# A nanobody against a DUF7344 protein from Halostagnicola

The starting design was a 126-residue nanobody, modelled against a helical patch on a DUF7344 domain-containing protein from Halostagnicola. All structures here were computer-generated, and effects on binding were predicted from them rather than measured.

Target sequence: MSNDAVDPKVIDAVFDVLCKRDRRYALYFLLEHDRVSIQDLGNVVTGWVKADSSEIGHKDDRDTMVTAFRHRHVPLLIESSLVDYDEATESLSLSPCSDDARSLIERACAEETGA

Starting nanobody: QVQLQESGGGLVQAGGSLRLSCAASGGFDGLRVIAWFRQAPGKAREFAAGIFLRIRFTDYEDSVKGRFTISRDNAKNTMYLQMNSLKPEDTAVYYCAAVGPNGDYDLDNPEDYNYWGKGTQVTVSS

Here is the predicted structure of the unmutated complex.
Amino acid sequence: MSNDAVDPKVIDAVFDVLCKRDRRYALYFLLEHDRVSIQDLGNVVTGWVKADSSEIGHKDDRDTMVTAFRHRHVPLLIESSLVDYDEATESLSLSPCSDDARSLIERACAEETGA
Amino acid sequence: QVQLQESGGGLVQAGGSLRLSCAASGGFDGLRVIAWFRQAPGKAREFAAGIFLRIRFTDYEDSVKGRFTISRDNAKNTMYLQMNSLKPEDTAVYYCAAVGPNGDYDLDNPEDYNYWGKGTQVTVSS
Repeated sequence: MSNDAVDPKVIDAVFDVLCKRDRRYALYFLLEHDRVSIQDLGNVVTGWVKADSSEIGHKDDRDTMVTAFRHRHVPLLIESSLVDYDEATESLSLSPCSDDARSLIERACAEETGA
Repeated sequence: QVQLQESGGGLVQAGGSLRLSCAASGGFDGLRVIAWFRQAPGKAREFAAGIFLRIRFTDYEDSVKGRFTISRDNAKNTMYLQMNSLKPEDTAVYYCAAVGPNGDYDLDNPEDYNYWGKGTQVTVSS
């Protein structure tokens, strides 16, 4: 029976992250894939967003998303301790350090995607 | 409160190098981001390079990637911008800017920055 209560600051950070669809989709992809580059993450999320709207994602859409990830989303994901960043490869994976945070992400994924 | 002071600007020939410094009085404690913006004559203030201080994350505006390197020295509470292979297009006033501990941010949105230096002029002659 684990009772390592999550730091209230961590909980606050998790909800801040989860309030934006683009960040949720990034986390959902990282549930299934380890060590994903920022470029690939932005491309995948662009594809999912465009598929949800029945639109075709163009290069400009991907470039805009990748820039948003570099300038805003990726730093926030790292700061929240949800994502581990490898500076040498510029790649991301889910942090191994919080089972409670992972469970919240998995729950959100199941609800949002019907999985 | 944090006060930011830039130094190291000046006149340099194209192809040359300069190193800008930004001293943060009160230190980096409590800051989320420290960054360089630049403003060329008649243009908007634009992001050049930034460091997310609590993690190892830096990013650059596309036109300076590979030529500019941002770094910091925590012991001196100073951020640096090493500018190599300078071009006349790099002529601008360079501003040090920082984001406090509060709120969301977008690295390249100047309205998200709480603290600003007064700027240092960089002039690159052909």

Numbering runs sequentially along each chain, without an antibody scheme. The nanobody's CDR2 laid Phe52, Ile55 and Phe57 over the target's Pro75, with Phe57 also reaching target Ile38, Arg70, Val74 and Tyr85. Target His71 was surrounded by framework Phe47, CDR2 Asp59, and CDR3 Leu107 and Asp108. Nearby, the nanobody's Arg32 and Arg54 formed salt bridges with target Glu79.

## Variant 1

The edit p.Pro101Gly gave a poorer predicted binder than the starting design. Pro101, in CDR3, had no steady contact with the target, and the variant could not be placed reliably. Glycine may have loosened the loop, but the contacts offered no explanation.

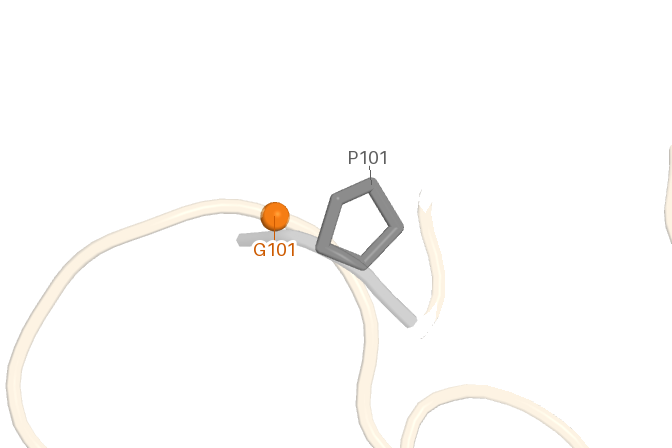
The p.Pro101Gly site, with no target residue near enough to draw; close-ups show old side chains in gray, new ones in orange and target residues in blue. Here and below, any dashes link polar atoms that lie close in one sampled model; the discussion ignores those that don't recur across predictions.

## Variant 2

Together, p.Tyr105Phe and p.Leu107Tyr made a far poorer predicted binder. In CDR3, Tyr105 had rested on target Pro75, while Leu107 lay against target His71 and shared a backbone-to-backbone hydrogen bond with it. No trustworthy pose emerged, and the lost hydroxyl at 105 could not be separated from the added bulk at 107.

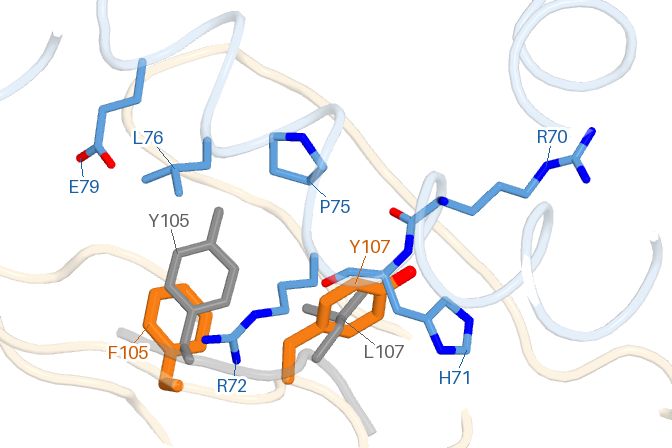
Edits p.Tyr105Phe and p.Leu107Tyr, laid onto the earlier pose near target His71, Arg72 and Pro75.

## Variant 3

A poorer predicted binder came from combining p.Phe52Asn, p.Arg54Tyr and p.Asp108Phe. These removed a ring from target Pro75, a charge paired with target Glu79 and a hydrogen bond to target His71. Any of those losses could have mattered, and the variant's placement was too uncertain to tell.

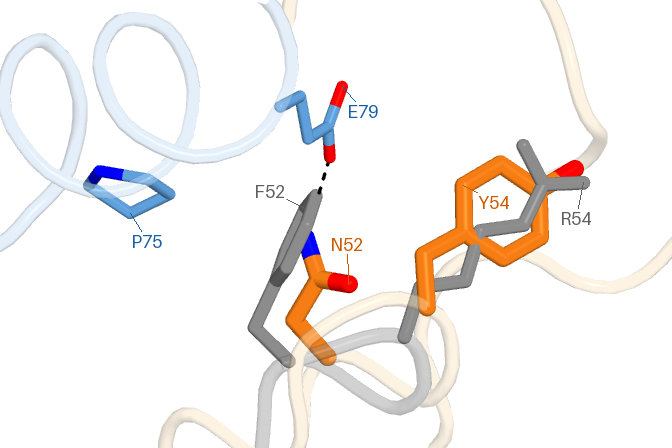
Edits p.Phe52Asn and p.Arg54Tyr beside target Pro75 and Glu79.

## Variant 4

With p.Asp108Gln alone, the nanobody was a far poorer predicted binder. Asp108 had touched and hydrogen-bonded to target His71. Glutamine can also hydrogen-bond, but it is longer and neutral, and the model found no dependable pose. The site probably favored aspartate's short reach, its charge, or both.

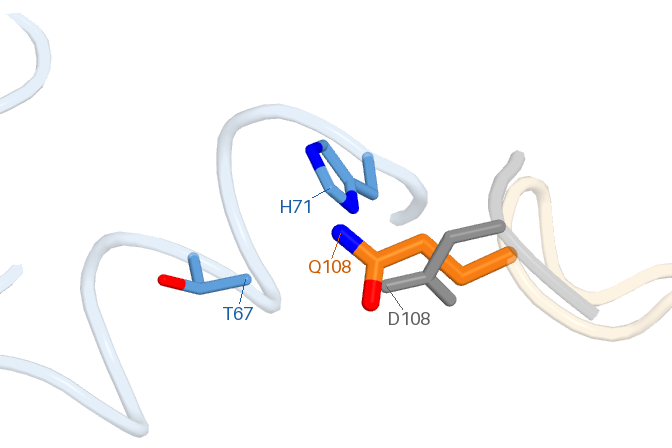
Edit p.Asp108Gln, laid onto the earlier pose near target Thr67 and His71.

## Variant 5

Pairing p.Arg32Met with p.Ile55Leu produced a far poorer predicted binder, whose position on the target was unresolved. Methionine could not keep the CDR1 salt bridge to target Glu79. Leucine, meanwhile, moved the branch point of a side chain that had fitted against target Pro75, Ile78 and Glu79. Either charge or shape could have been responsible.

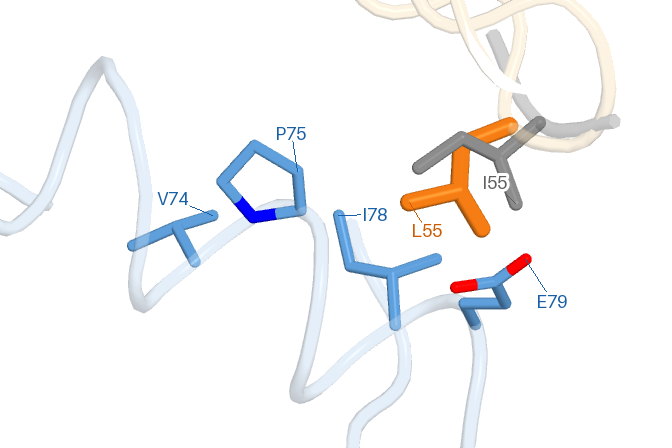
Edit p.Ile55Leu, laid onto the earlier pose near target Pro75, Ile78 and Glu79.

## Variant 6

The single edit p.Asp59Leu yielded a poorer predicted binder. Asp59 had sat against target His71 and hydrogen-bonded to it. Leucine's side chain cannot make that bond and is also larger, which may explain why no convincing pose was found.

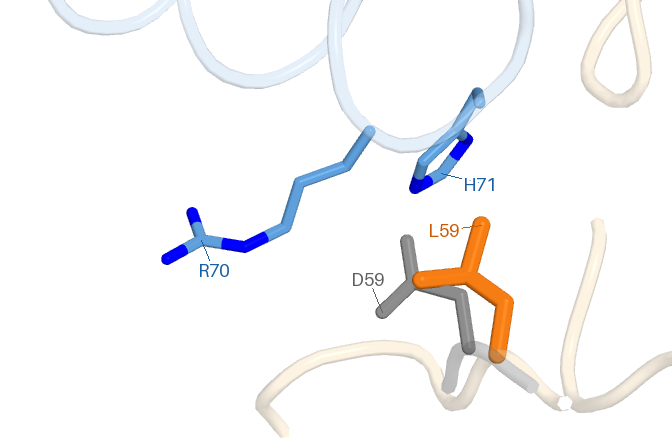
Edit p.Asp59Leu beside target Arg70 and His71.

## Variant 7

Combining p.Asp59Leu with p.Asp104Glu also gave a poorer predicted binder than the start, which remained the running best. Asp104 in CDR3 had no steady target contact. Lengthening it did not make up for leucine beside target His71, and the placement stayed uncertain.

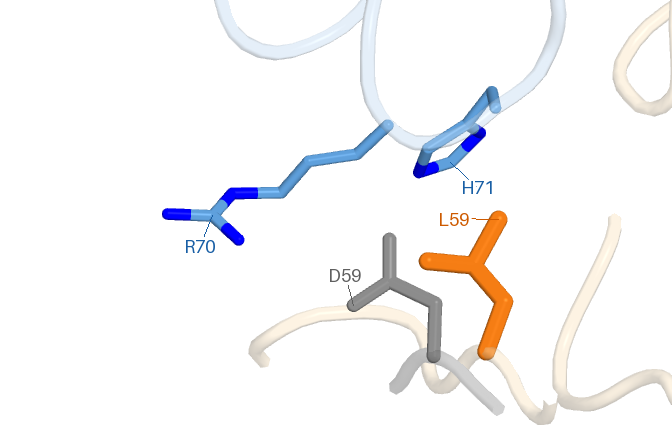
Edit p.Asp59Leu in this variant, with target Arg70 and His71.

## Variant 8

Three CDR3 edits, p.Tyr105Ile, p.Asp106Ser and p.Asn109Asp, made a better predicted binder and became the running best. Ile105 gave up tyrosine's contact with target Pro75 and only grazed target His71, Arg72 and Leu76. Ser106 settled against target Arg72, which aspartate had merely brushed, while position 109 still made no steady contact.

Elsewhere, the nanobody's Asp104 gained a salt bridge to target Arg23, Arg54 hydrogen-bonded to the backbone of target Glu79, and Phe57 reached target Ile78. Smaller side chains may have let the loops seat better, though no single edit could be credited.

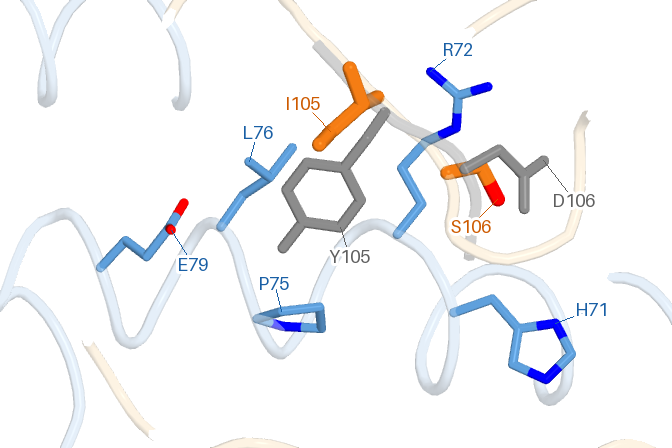
Edits p.Tyr105Ile and p.Asp106Ser near target His71, Arg72, Pro75 and Leu76.

## Variant 9

On this new background, p.Asp59Trp was a far poorer predicted binder. In the running best, Asp59 formed a salt bridge with target Arg70 as well as its hydrogen bond to target His71. Tryptophan removed the charge and probably crowded the site, although no reliable pose was available to show this.

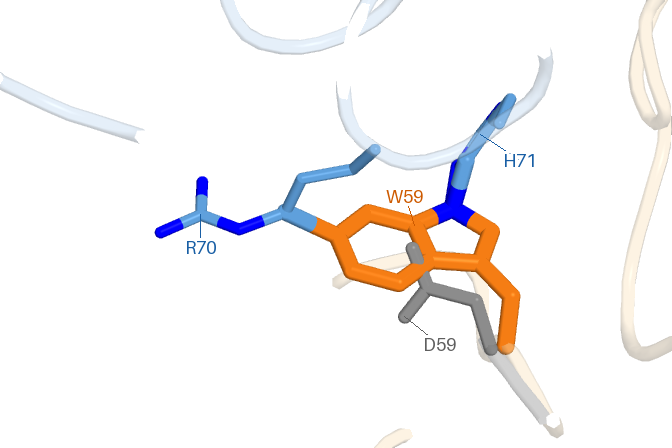
Edit p.Asp59Trp beside target Arg70 and His71.

## Variant 10

The variant carrying p.Arg32Asn and p.Asp108Leu was a far poorer predicted binder and could not be docked with confidence. It gave up both the salt bridge to target Glu79 and the side-chain hydrogen bond to target His71. This fitted the earlier sensitivity of position 108, without isolating either edit.

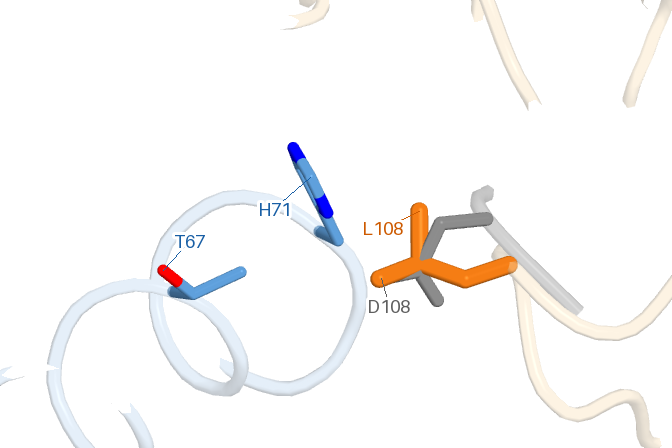
Edit p.Asp108Leu, laid onto the earlier pose near target Thr67 and His71.

## Variant 11

With p.Phe57Trp, p.Asp59Val and p.Leu107Asn, predicted binding was essentially unchanged, and the edits were not kept. Trp57 retained phenylalanine's contacts, reached target Ile38 and hydrogen-bonded to the backbone of target Arg70. Val59 touched target His71 but lost aspartate's polar bonds, while Asn107 bonded to that histidine's backbone without leucine's packing.

The nanobody also lost contacts from Phe47 to target His71, Phe52 to target Glu79, and Lys65 to target Glu90. Gains at 57 may have offset the losses; in this combination, at least, Asp59 was replaceable.

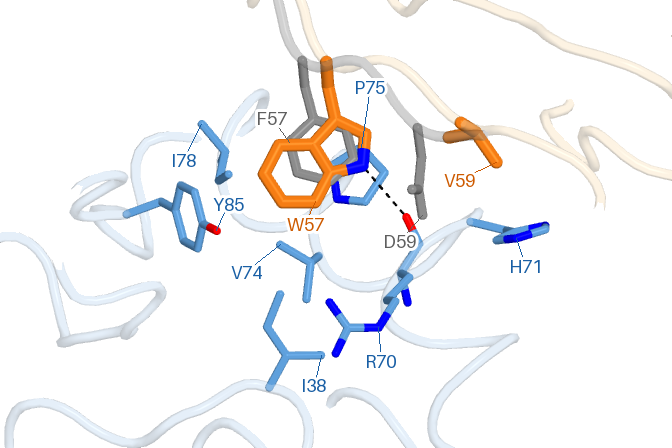
Edits p.Phe57Trp and p.Asp59Val among target Ile38, Arg70, His71, Pro75 and Tyr85.

## Variant 12

Introducing p.Phe52Val and p.Phe57Leu left a far poorer predicted binder, with no well-defined pose. Phe52 had covered target Pro75 and Glu79, and Phe57 had spanned target Val74, Pro75, Ile78 and Tyr85. The smaller aliphatic side chains presumably covered this largely nonpolar surface less well.

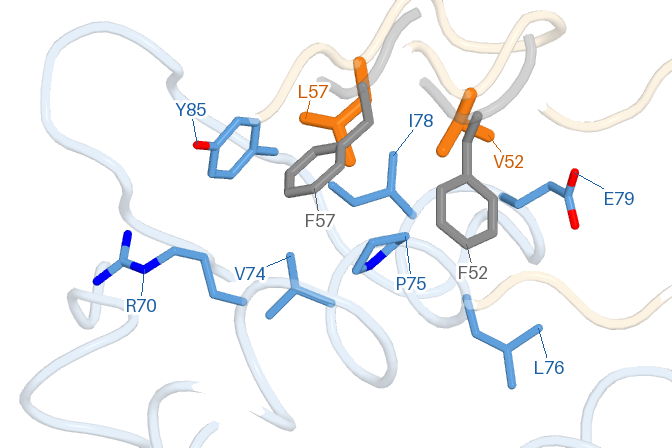
Edits p.Phe57Leu and p.Phe52Val near target Val74, Pro75, Ile78, Glu79 and Tyr85.

## Variant 13

By itself, p.Phe57Ile gave a poorer predicted binder. Isoleucine kept only target Tyr85, losing target Val74, Pro75 and Ile78. Other contacts shifted: the nanobody's Asp112 gained a salt bridge to target Arg72, for example, while Phe52 and Arg54 lost contacts with target Glu79. Hydrophobicity alone seemed insufficient at 57 without the breadth of a ring.

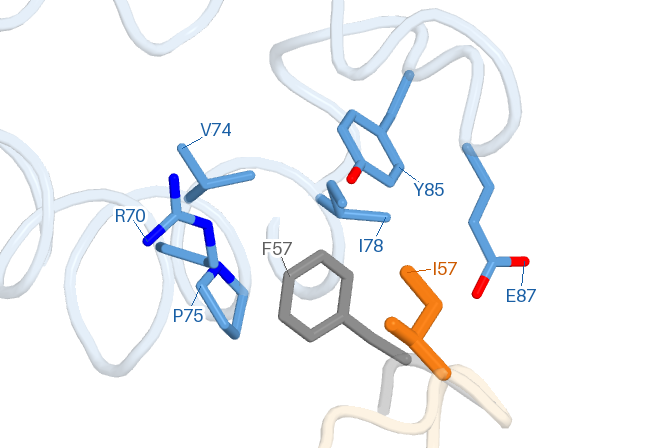
Edit p.Phe57Ile near target Val74, Pro75, Ile78 and Tyr85.

## Variant 14

The edit p.Phe57Tyr produced a better predicted binder, which took over as the running best. Tyrosine kept the ring's contacts with target Val74, Pro75, Ile78 and Tyr85, and now both touched target Arg70 and hydrogen-bonded to its backbone. The hydroxyl probably supplied a polar anchor at no cost in packing, echoing the bond made by tryptophan.

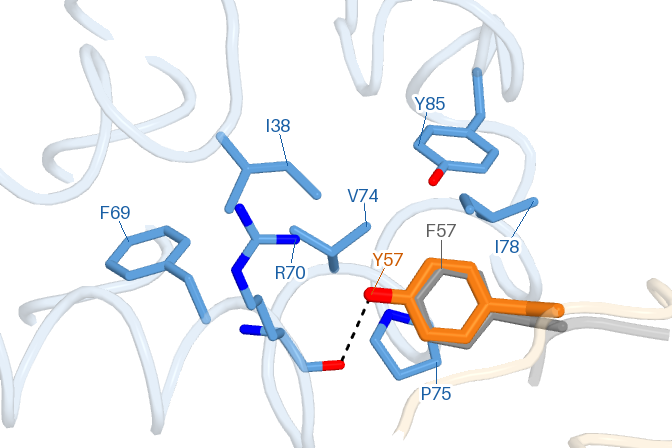
Edit p.Phe57Tyr among target Arg70, Val74, Pro75, Ile78 and Tyr85.

## Variant 15

A far poorer predicted binder resulted from p.Tyr57Leu, p.Ser106Gly and p.Leu107Phe. Leu57 lost the bond to target Arg70 and only skimmed the nonpolar patch. Gly106 had just glancing contact with target Arg72, whereas Phe107 preserved leucine's interactions with target His71.

The nanobody's salt bridges from Asp104 to target Arg23 and from Lys65 to target Glu90 disappeared, though Arg54 regained one with target Glu79. Losing the ring at 57 was a plausible cause, but it was not isolated.

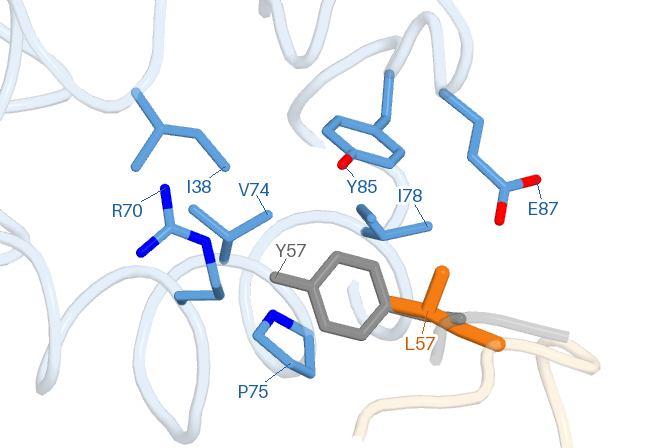
Edit p.Tyr57Leu near target Arg70, Pro75, Ile78, Tyr85 and Glu87.

## Variant 16

Joining p.Pro101Gly with p.Asn102Thr made a better predicted binder and the new running best. Neither CDR3 position touched the target steadily, before or after, but nearby Asp104 now lay against target Leu76. That suggested an indirect effect through loop shape. Since p.Pro101Gly alone had hurt the starting design, the difference could reflect Thr102, the intervening edits, or both.

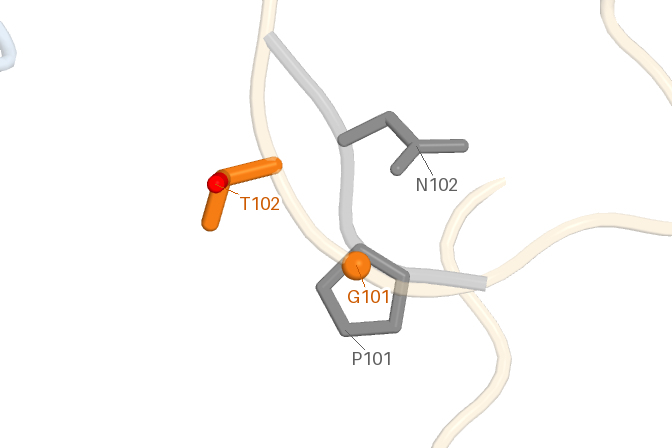
Edits p.Pro101Gly and p.Asn102Thr, with no target residue close enough to draw.

## Variant 17

The conservative edits p.Arg32Lys and p.Tyr57Phe gave a far poorer predicted binder. Lys32 kept the salt bridge to target Glu79, but the nanobody's Phe52 and Arg54 lost their contacts with that glutamate, and Asp104 left target Leu76. Phe57 still covered the nonpolar patch but no longer engaged target Arg70. The missing hydroxyl probably contributed, as variant 14 suggested, and the shorter lysine may have too.

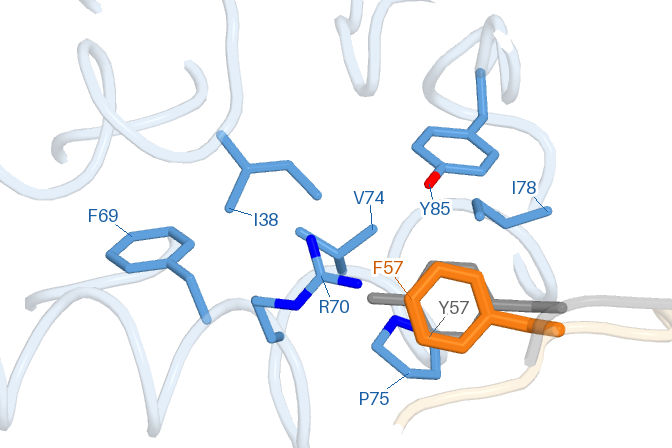
Edit p.Tyr57Phe near target Arg70, Val74, Pro75, Ile78 and Tyr85.

## The best design

Variant 16 was the best overall, a far better predicted binder than the start, with a confidently modelled interface. It carried p.Phe57Tyr, p.Pro101Gly, p.Asn102Thr, p.Tyr105Ile, p.Asp106Ser and p.Asn109Asp.

Final sequence: QVQLQESGGGLVQAGGSLRLSCAASGGFDGLRVIAWFRQAPGKAREFAAGIFLRIRYTDYEDSVKGRFTISRDNAKNTMYLQMNSLKPEDTAVYYCAAVGGTGDISLDDPEDYNYWGKGTQVTVSS

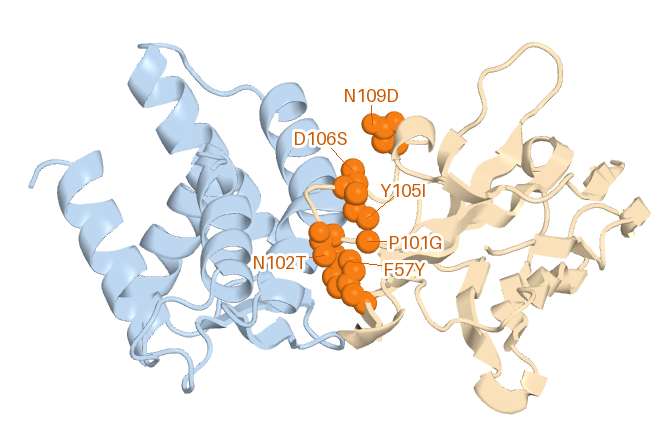
The final complex, with the target in pale blue, the nanobody in pale orange and side chains that differ from the start as orange spheres.

## What this target wants

The predictions favored broad nonpolar cover around the target's Pro75, supplied by the nanobody's Phe52, Ile55 and Tyr57. The clearest preference was at 57, for an aromatic ring that also donated a hydrogen bond to the backbone of target Arg70.

Around target His71, they favored Phe47, a backbone hydrogen bond from position 107, and short acidic side chains at 59 and 108. Complementary charges bordered this core: Arg32 met target Glu79, Asp59 and Asp62 met target Arg70, Lys65 met target Glu90, and Asp104 met target Arg23 and Arg72. Several of these were never tested singly. In CDR3, Ile105 with Ser106, and Gly101 with Thr102, were supported only in combination.

The predictions argued against aliphatic side chains at 57, leucine or tryptophan at 59, and replacing Asp108. Every variant that altered Arg32 or Phe52 also fared worse, though always alongside other edits.